User: A methionine on a helix sits amid the site this nanobody faces on the DUF7662 domain-containing protein from Hyphomicrobiales.

Target: MATYEMLTHYLAGRRENELILSLDKIEEIIGSPLPVTARKRPQYWANVVKDEQRSPPNRAARKAGYQAFLIPSLQQVRFLKSQN

Starting nanobody: QVQLVESGGGLVQAGGSLRLSCAVSGRTSSIRAVGWFRQAPGKEREFVATILWRLGVTLYADSVKGRFTISRDTAKNMVFLQMNSLKIEDTALYYCAVARLPKPGSLRSEERYDYWGQGTQVTVSS

How do they meet?

Expert: All structures and binding effects here are predicted by computation, not measured in a laboratory. Numbering runs sequentially along each chain, without an antibody scheme.

That methionine, target Met6, touches the binder's Leu52, Val57 and Leu59 in CDR2. Binder Arg54 and Arg108 form salt bridges with target Glu28 and Glu5, respectively, while Arg32 in CDR1 hydrogen-bonds to the target backbone from Glu28 to Ile30.

User: What comes of Leu52→Asn and Leu55→Ile in CDR2, with Pro102→Phe and Leu107→Tyr in CDR3?

Expert: Predicted affinity rises, and this mutant becomes the working design. Asn52 still touches target Met6 and adds hydrogen bonds to the backbone of Glu28 and Ile29, near a helix end. Ile55 gains target Tyr10. Phe102 lies against target Glu27, Gly31, Ser32 and Pro33, where proline had no lasting contact, and Tyr107 settles against Met6 and Gly31.

The binder shifts, losing its Arg32 hydrogen bonds but gaining contacts through Thr58, Lys103 and Pro104. No single mutation can take the credit.

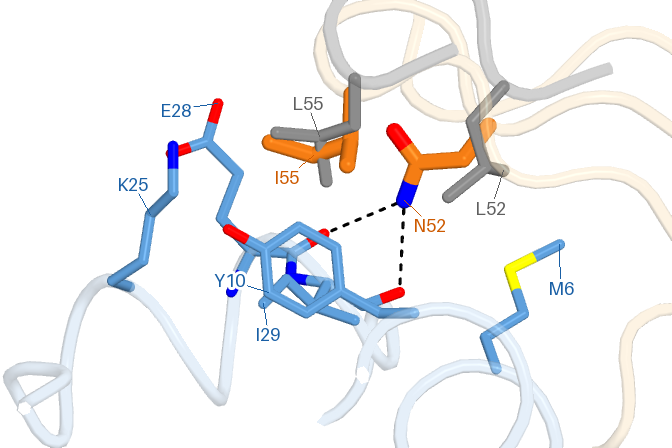
Leu55→Ile and Leu52→Asn near target Met6, Tyr10, Glu28 and Ile29, with old side chains gray, new ones orange and target residues blue. Dashes in these pictures mark polar contacts in a single prediction; the description keeps to bonds found in a majority of the models.

User: What about Phe102→Asn?

Expert: Predicted affinity falls. Asparagine only grazes the target patch that the ring covered, and binder Pro104 loses target Pro33. The patch probably suits a broad nonpolar side chain, so Phe102 stays.

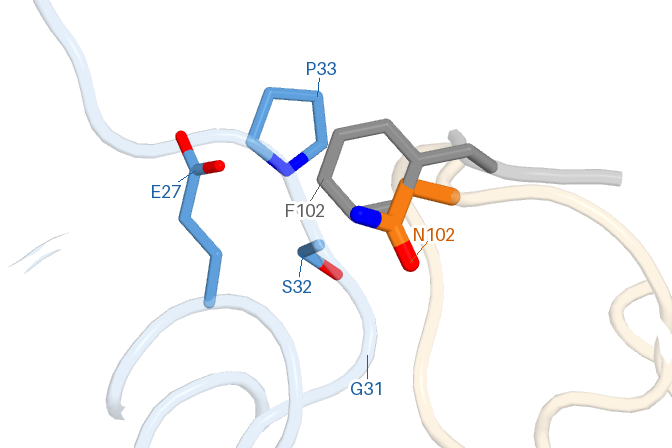
Phe102→Asn beside target Glu27, Gly31, Ser32 and Pro33.

User: And Asn52→Arg?

Expert: Predicted affinity falls sharply, and the binder cannot be placed reliably. Asn52 fits beside target Met6 while bonding to the target backbone, and arginine is probably too long for that space.

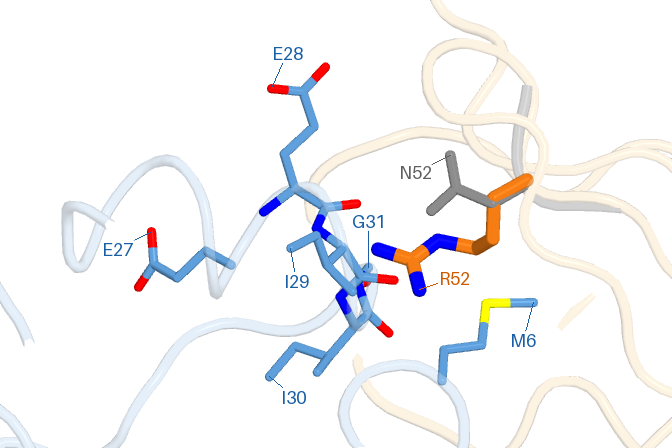
Asn52→Arg, overlaid on the earlier pose, near target Met6, Glu28 and Ile29.

User: How do Leu59→Val, Pro104→Phe and Ser106→Tyr fare together?

Expert: There is a large fall in predicted affinity, with no dependable pose. In the working design, Leu59 spans target Glu5, Met6 and His9, Pro104 meets Pro33, and Ser106 brushes Ala2. Either shortening the leucine or crowding CDR3 with rings could be responsible.

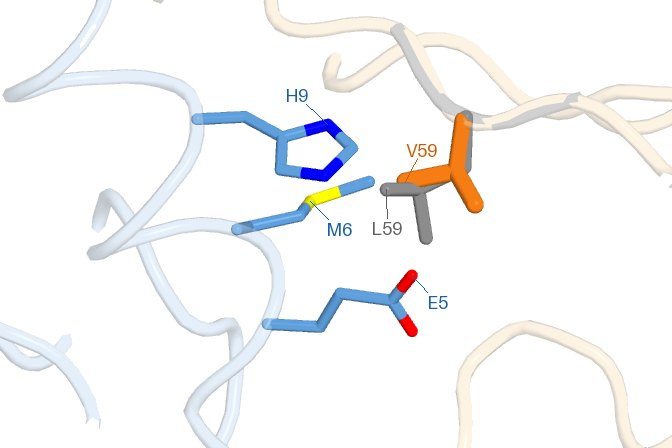
Leu59→Val, overlaid on the earlier pose, beside target Glu5, Met6 and His9.

User: What happens with Thr50→Leu, Thr58→His and Tyr107→Ile?

Expert: Predicted affinity falls steeply, leaving the binding arrangement uncertain. Binder Thr50 had skimmed target Met6, Tyr107 had rested against it, and the Thr58 backbone had bonded to target His9. The fit around the methionine may be disturbed, though the mutations cannot be separated.

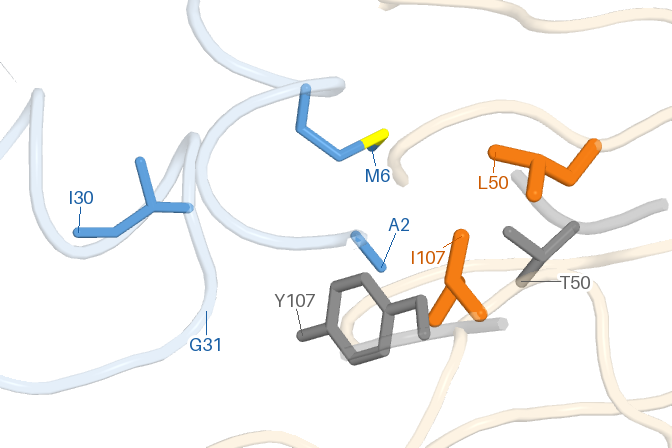
Tyr107→Ile and Thr50→Leu near target Ala2, Met6, Ile30 and Gly31.

User: And Asn52→Lys, Thr58→Ser and Leu59→Arg, all in CDR2?

Expert: This mutant's predicted affinity falls far, and no trustworthy pose emerges. Two long, charged side chains replace residues that touched target Met6, which plausibly suits that nonpolar surface poorly.

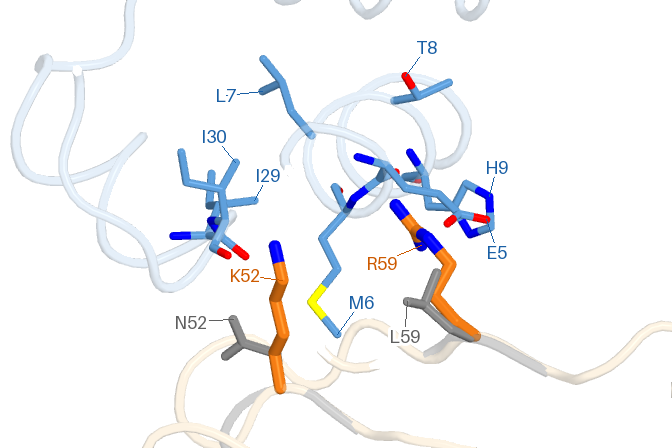
Asn52→Lys and Leu59→Arg, overlaid on the earlier pose, near target Glu5, Met6, His9 and Ile29.

User: What does Ser109→Asp do in CDR3?

Expert: Predicted affinity rises, so Asp109 joins the working design. Neither side chain makes lasting contact with the target, and binder Lys103 loses its backbone hydrogen bond to target Ser32. The contacts do not explain the gain.

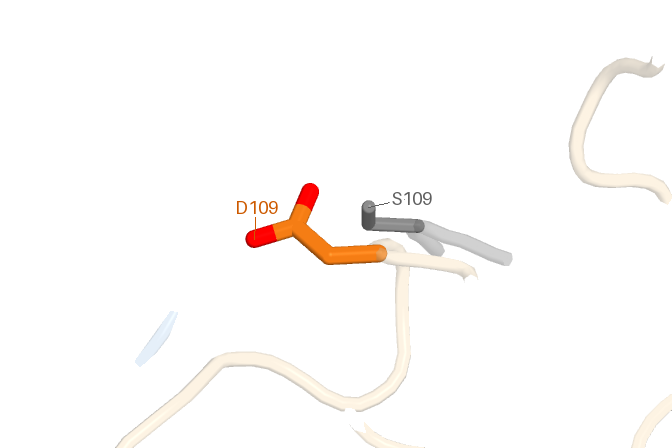
Ser109→Asp, with no target residue close enough to draw.

User: How about Ile55→Val, Thr58→Ile and Tyr107→Ala?

Expert: Predicted affinity falls. Val55 keeps target Tyr10 and Ile29 but loses Glu28, Ile58 lacks the backbone bond to target His9, and Ala107 hardly reaches Met6. The salt bridge to Glu28 passes from binder Arg54 to Arg32, among other rearrangements. Thinner packing may be the cost, especially as binder Asn52 also leaves Met6.

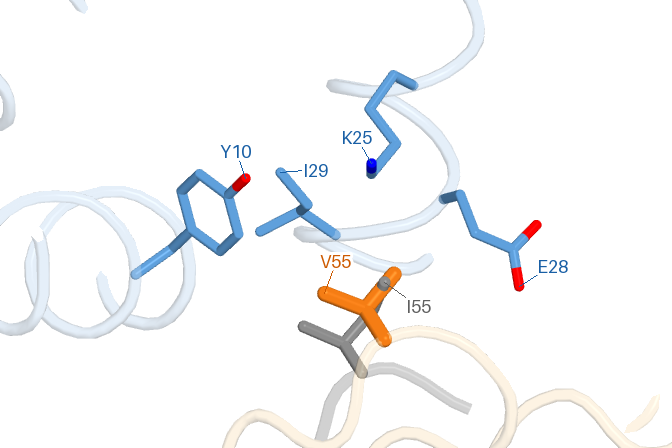
Ile55→Val beside target Tyr10, Lys25, Glu28 and Ile29.

User: And Pro104→Asn alone?

Expert: It brings a fall in predicted affinity. Proline rested against target Pro33, whereas asparagine only brushes Ser32 and Pro33. A backbone hydrogen bond to Ser32 also moves from binder Gly105 to Lys103. Proline's packing or its rigidity may help seat the loop.

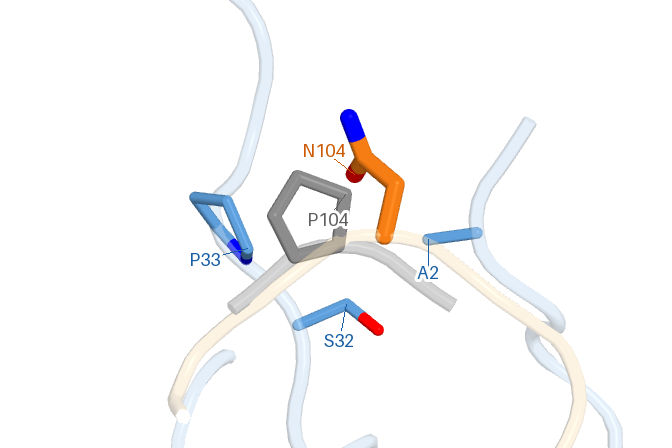
Pro104→Asn near target Ala2, Ser32 and Pro33.

User: What follows from Arg100→Ser, Leu101→Gln and Lys103→Arg in CDR3?

Expert: Predicted affinity rises, and all three enter the working design. Position 100 still has no steady partner, and Gln101 just reaches target Gly31. Arg103 forms a backbone-to-backbone hydrogen bond with Gly31, where lysine made only glancing contact.

Binder Arg54 and Ile55 add packing against target Glu28 and Lys25, and the Gly105 backbone bond switches from target Ser32 to Thr3. Binder Thr58 loses its bond to His9, and Pro104 its contact with Pro33. Since the new side chains touch little, the gain may reflect a reseated loop.

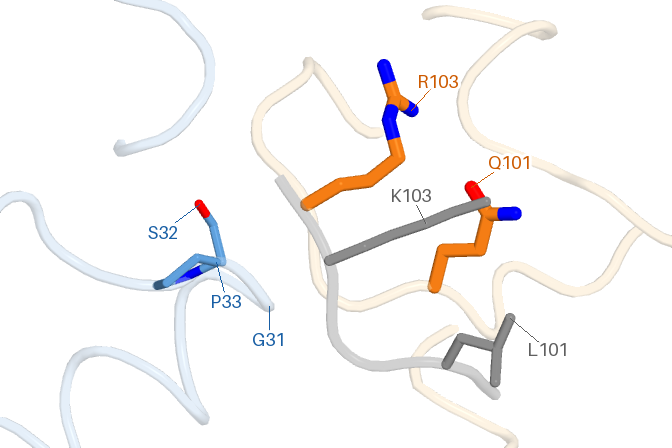
Lys103→Arg and Leu101→Gln beside target Gly31, Ser32 and Pro33.

User: What about Phe102→Val?

Expert: Predicted affinity falls. Valine retains target Ser32 and Pro33 but misses Glu27 and Gly31. Binder Gly105 loses its bond to target Thr3, although some earlier contacts return. As with asparagine, the smaller side chain seems to cover too little.

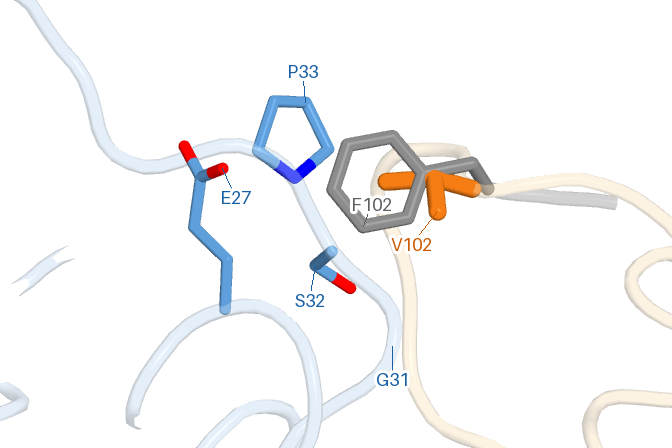
Phe102→Val beside target Glu27, Gly31, Ser32 and Pro33.

User: And Ile55→Leu, Val57→Tyr, Thr58→Ile and Tyr107→Phe?

Expert: A steep fall in predicted affinity follows, without a reliable pose. Binder Val57 sits among target Met6, His9 and Tyr10, where tyrosine may be too bulky. The other mutations also alter residues at the interface, so the cause remains open.

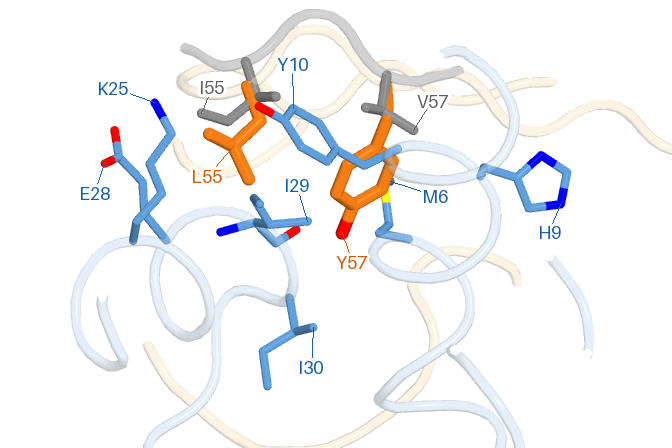
Val57→Tyr and Ile55→Leu, overlaid on the earlier pose, near target Met6, His9, Tyr10 and Ile29.

User: How does the mutant with Phe102→Leu, Arg103→His and Gly105→Lys compare?

Expert: Its predicted affinity falls. Leu102 loses target Glu27, and Lys105 lacks glycine's backbone bond to target Thr3. His103 keeps the backbone bond to target Gly31 and adds one to Ser32. Further contacts appear elsewhere, but apparently do not offset the losses.

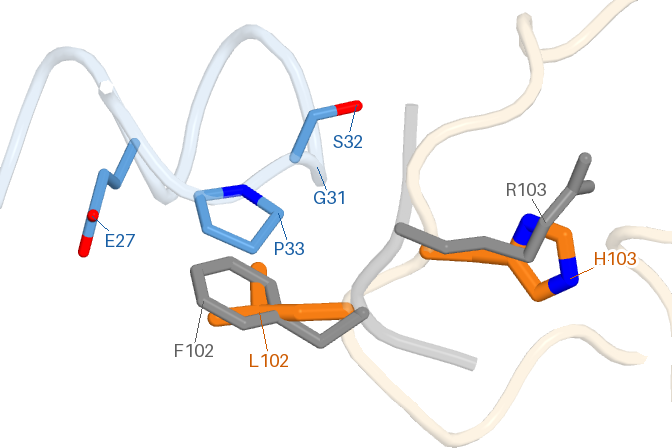
Phe102→Leu and Arg103→His near target Glu27, Gly31, Ser32 and Pro33.

User: What of Leu59→Pro, Phe102→Tyr and Arg103→Glu?

Expert: Predicted affinity falls greatly, and the binder's placement is unresolved. Proline could distort the strand where Leu59 meets target Glu5, Met6 and His9. The added hydroxyl and reversed charge in CDR3 might also matter beside the target's Gly31 loop.

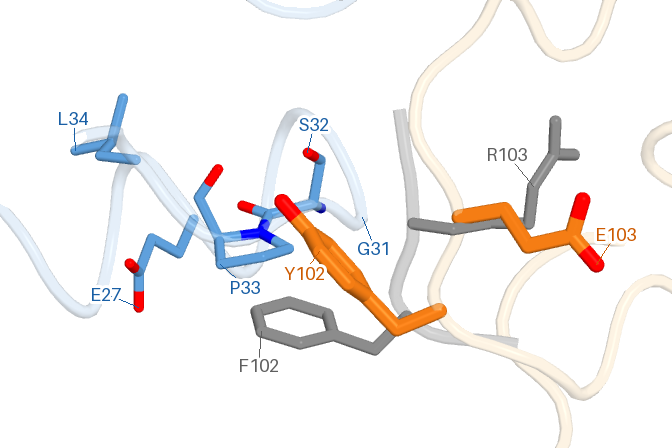
Phe102→Tyr and Arg103→Glu, overlaid on the earlier pose, near target Glu27, Gly31, Ser32 and Pro33.

User: And Val57→Leu, Leu59→Gln, Pro104→Gly and Arg112→Asn?

Expert: Again predicted affinity falls sharply, with no credible pose. Binder Val57 and Leu59 had covered target Met6 and His9, and binder Arg112 had bonded to the backbone of target Gly31. Disrupting these contacts, or loosening CDR3 with glycine, could each contribute.

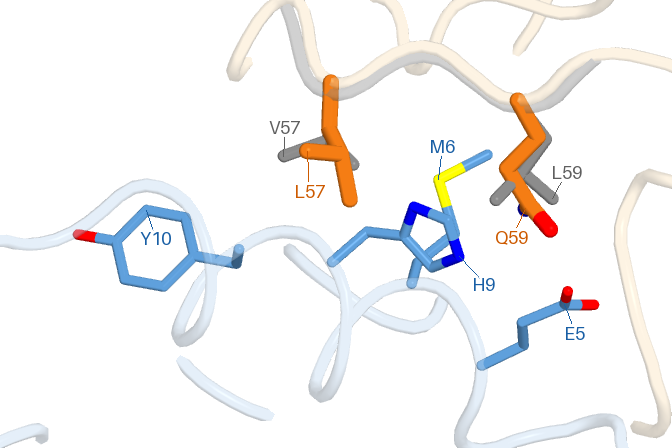
Leu59→Gln and Val57→Leu, overlaid on the earlier pose, beside target Glu5, Met6, His9 and Tyr10.

User: What does Asn52→Asp do?

Expert: Predicted affinity falls heavily, and no pose can be trusted. Aspartate is about the size of asparagine, but is negative and lacks its hydrogen-bond donor. The backbone carbonyls of target Glu28 and Ile29 probably need that donor and repel the charge.

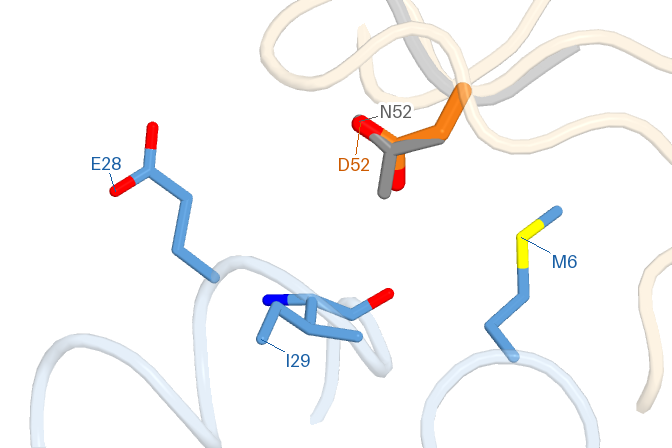
Asn52→Asp, overlaid on the earlier pose, near target Met6, Glu28 and Ile29.

User: And Ser106→Glu in CDR3?

Expert: Predicted affinity falls. Serine only skimmed target Ala2 and Glu5. Glutamate hydrogen-bonds to target Thr3 but brings its negative charge close to Glu5, and the backbone bonds from binder Arg103 to Gly31 and Gly105 to Thr3 disappear. Repulsion and these losses plausibly outweigh the contacts gained.

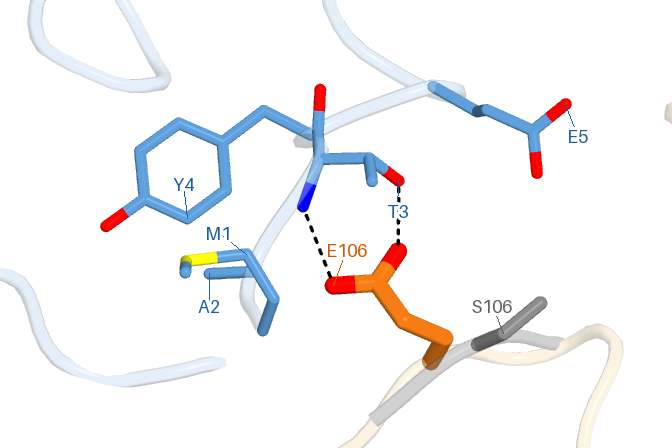
Ser106→Glu beside target Ala2, Thr3 and Glu5.

User: Which design comes out best overall?

Expert: It is the working design carrying Leu52→Asn, Leu55→Ile, Arg100→Ser, Leu101→Gln, Pro102→Phe, Lys103→Arg, Leu107→Tyr and Ser109→Asp. Its predicted affinity is far above that of the starting nanobody, and its interface is modelled with moderate confidence.

Final sequence: QVQLVESGGGLVQAGGSLRLSCAVSGRTSSIRAVGWFRQAPGKEREFVATINWRIGVTLYADSVKGRFTISRDTAKNMVFLQMNSLKIEDTALYYCAVASQFRPGSYRDEERYDYWGQGTQVTVSS

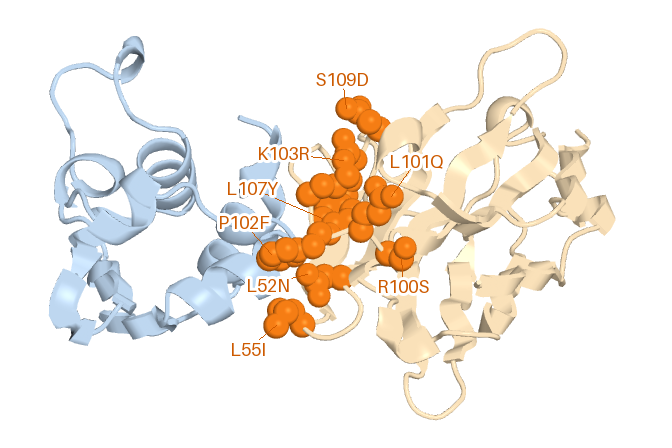
The whole final complex, with the target pale blue, the binder pale orange and side chains that differ from the start as orange spheres.

User: So what does this target want from a binder?

Expert: The predictions favor nonpolar cover over target Met6 and its neighbors, supplied by binder Ile55, Val57, Leu59 and Tyr107, although those positions change only in combinations. Single mutations give firmer support to a small, neutral hydrogen-bond donor at binder position 52, and to phenylalanine at 102 and proline at 104, both facing the target loop from Gly31 to Pro33. Around these, binder Arg54 and Arg108 pair with target Glu28 and Glu5, while binder Arg103, Gly105 and Arg112 supply hydrogen bonds.

The predictions disfavor either charge at binder position 52, smaller side chains at 102 and an acid at 106 near target Glu5. Less certainly, they also argue against extra bulk at 57 and against replacing Leu59 or Tyr107.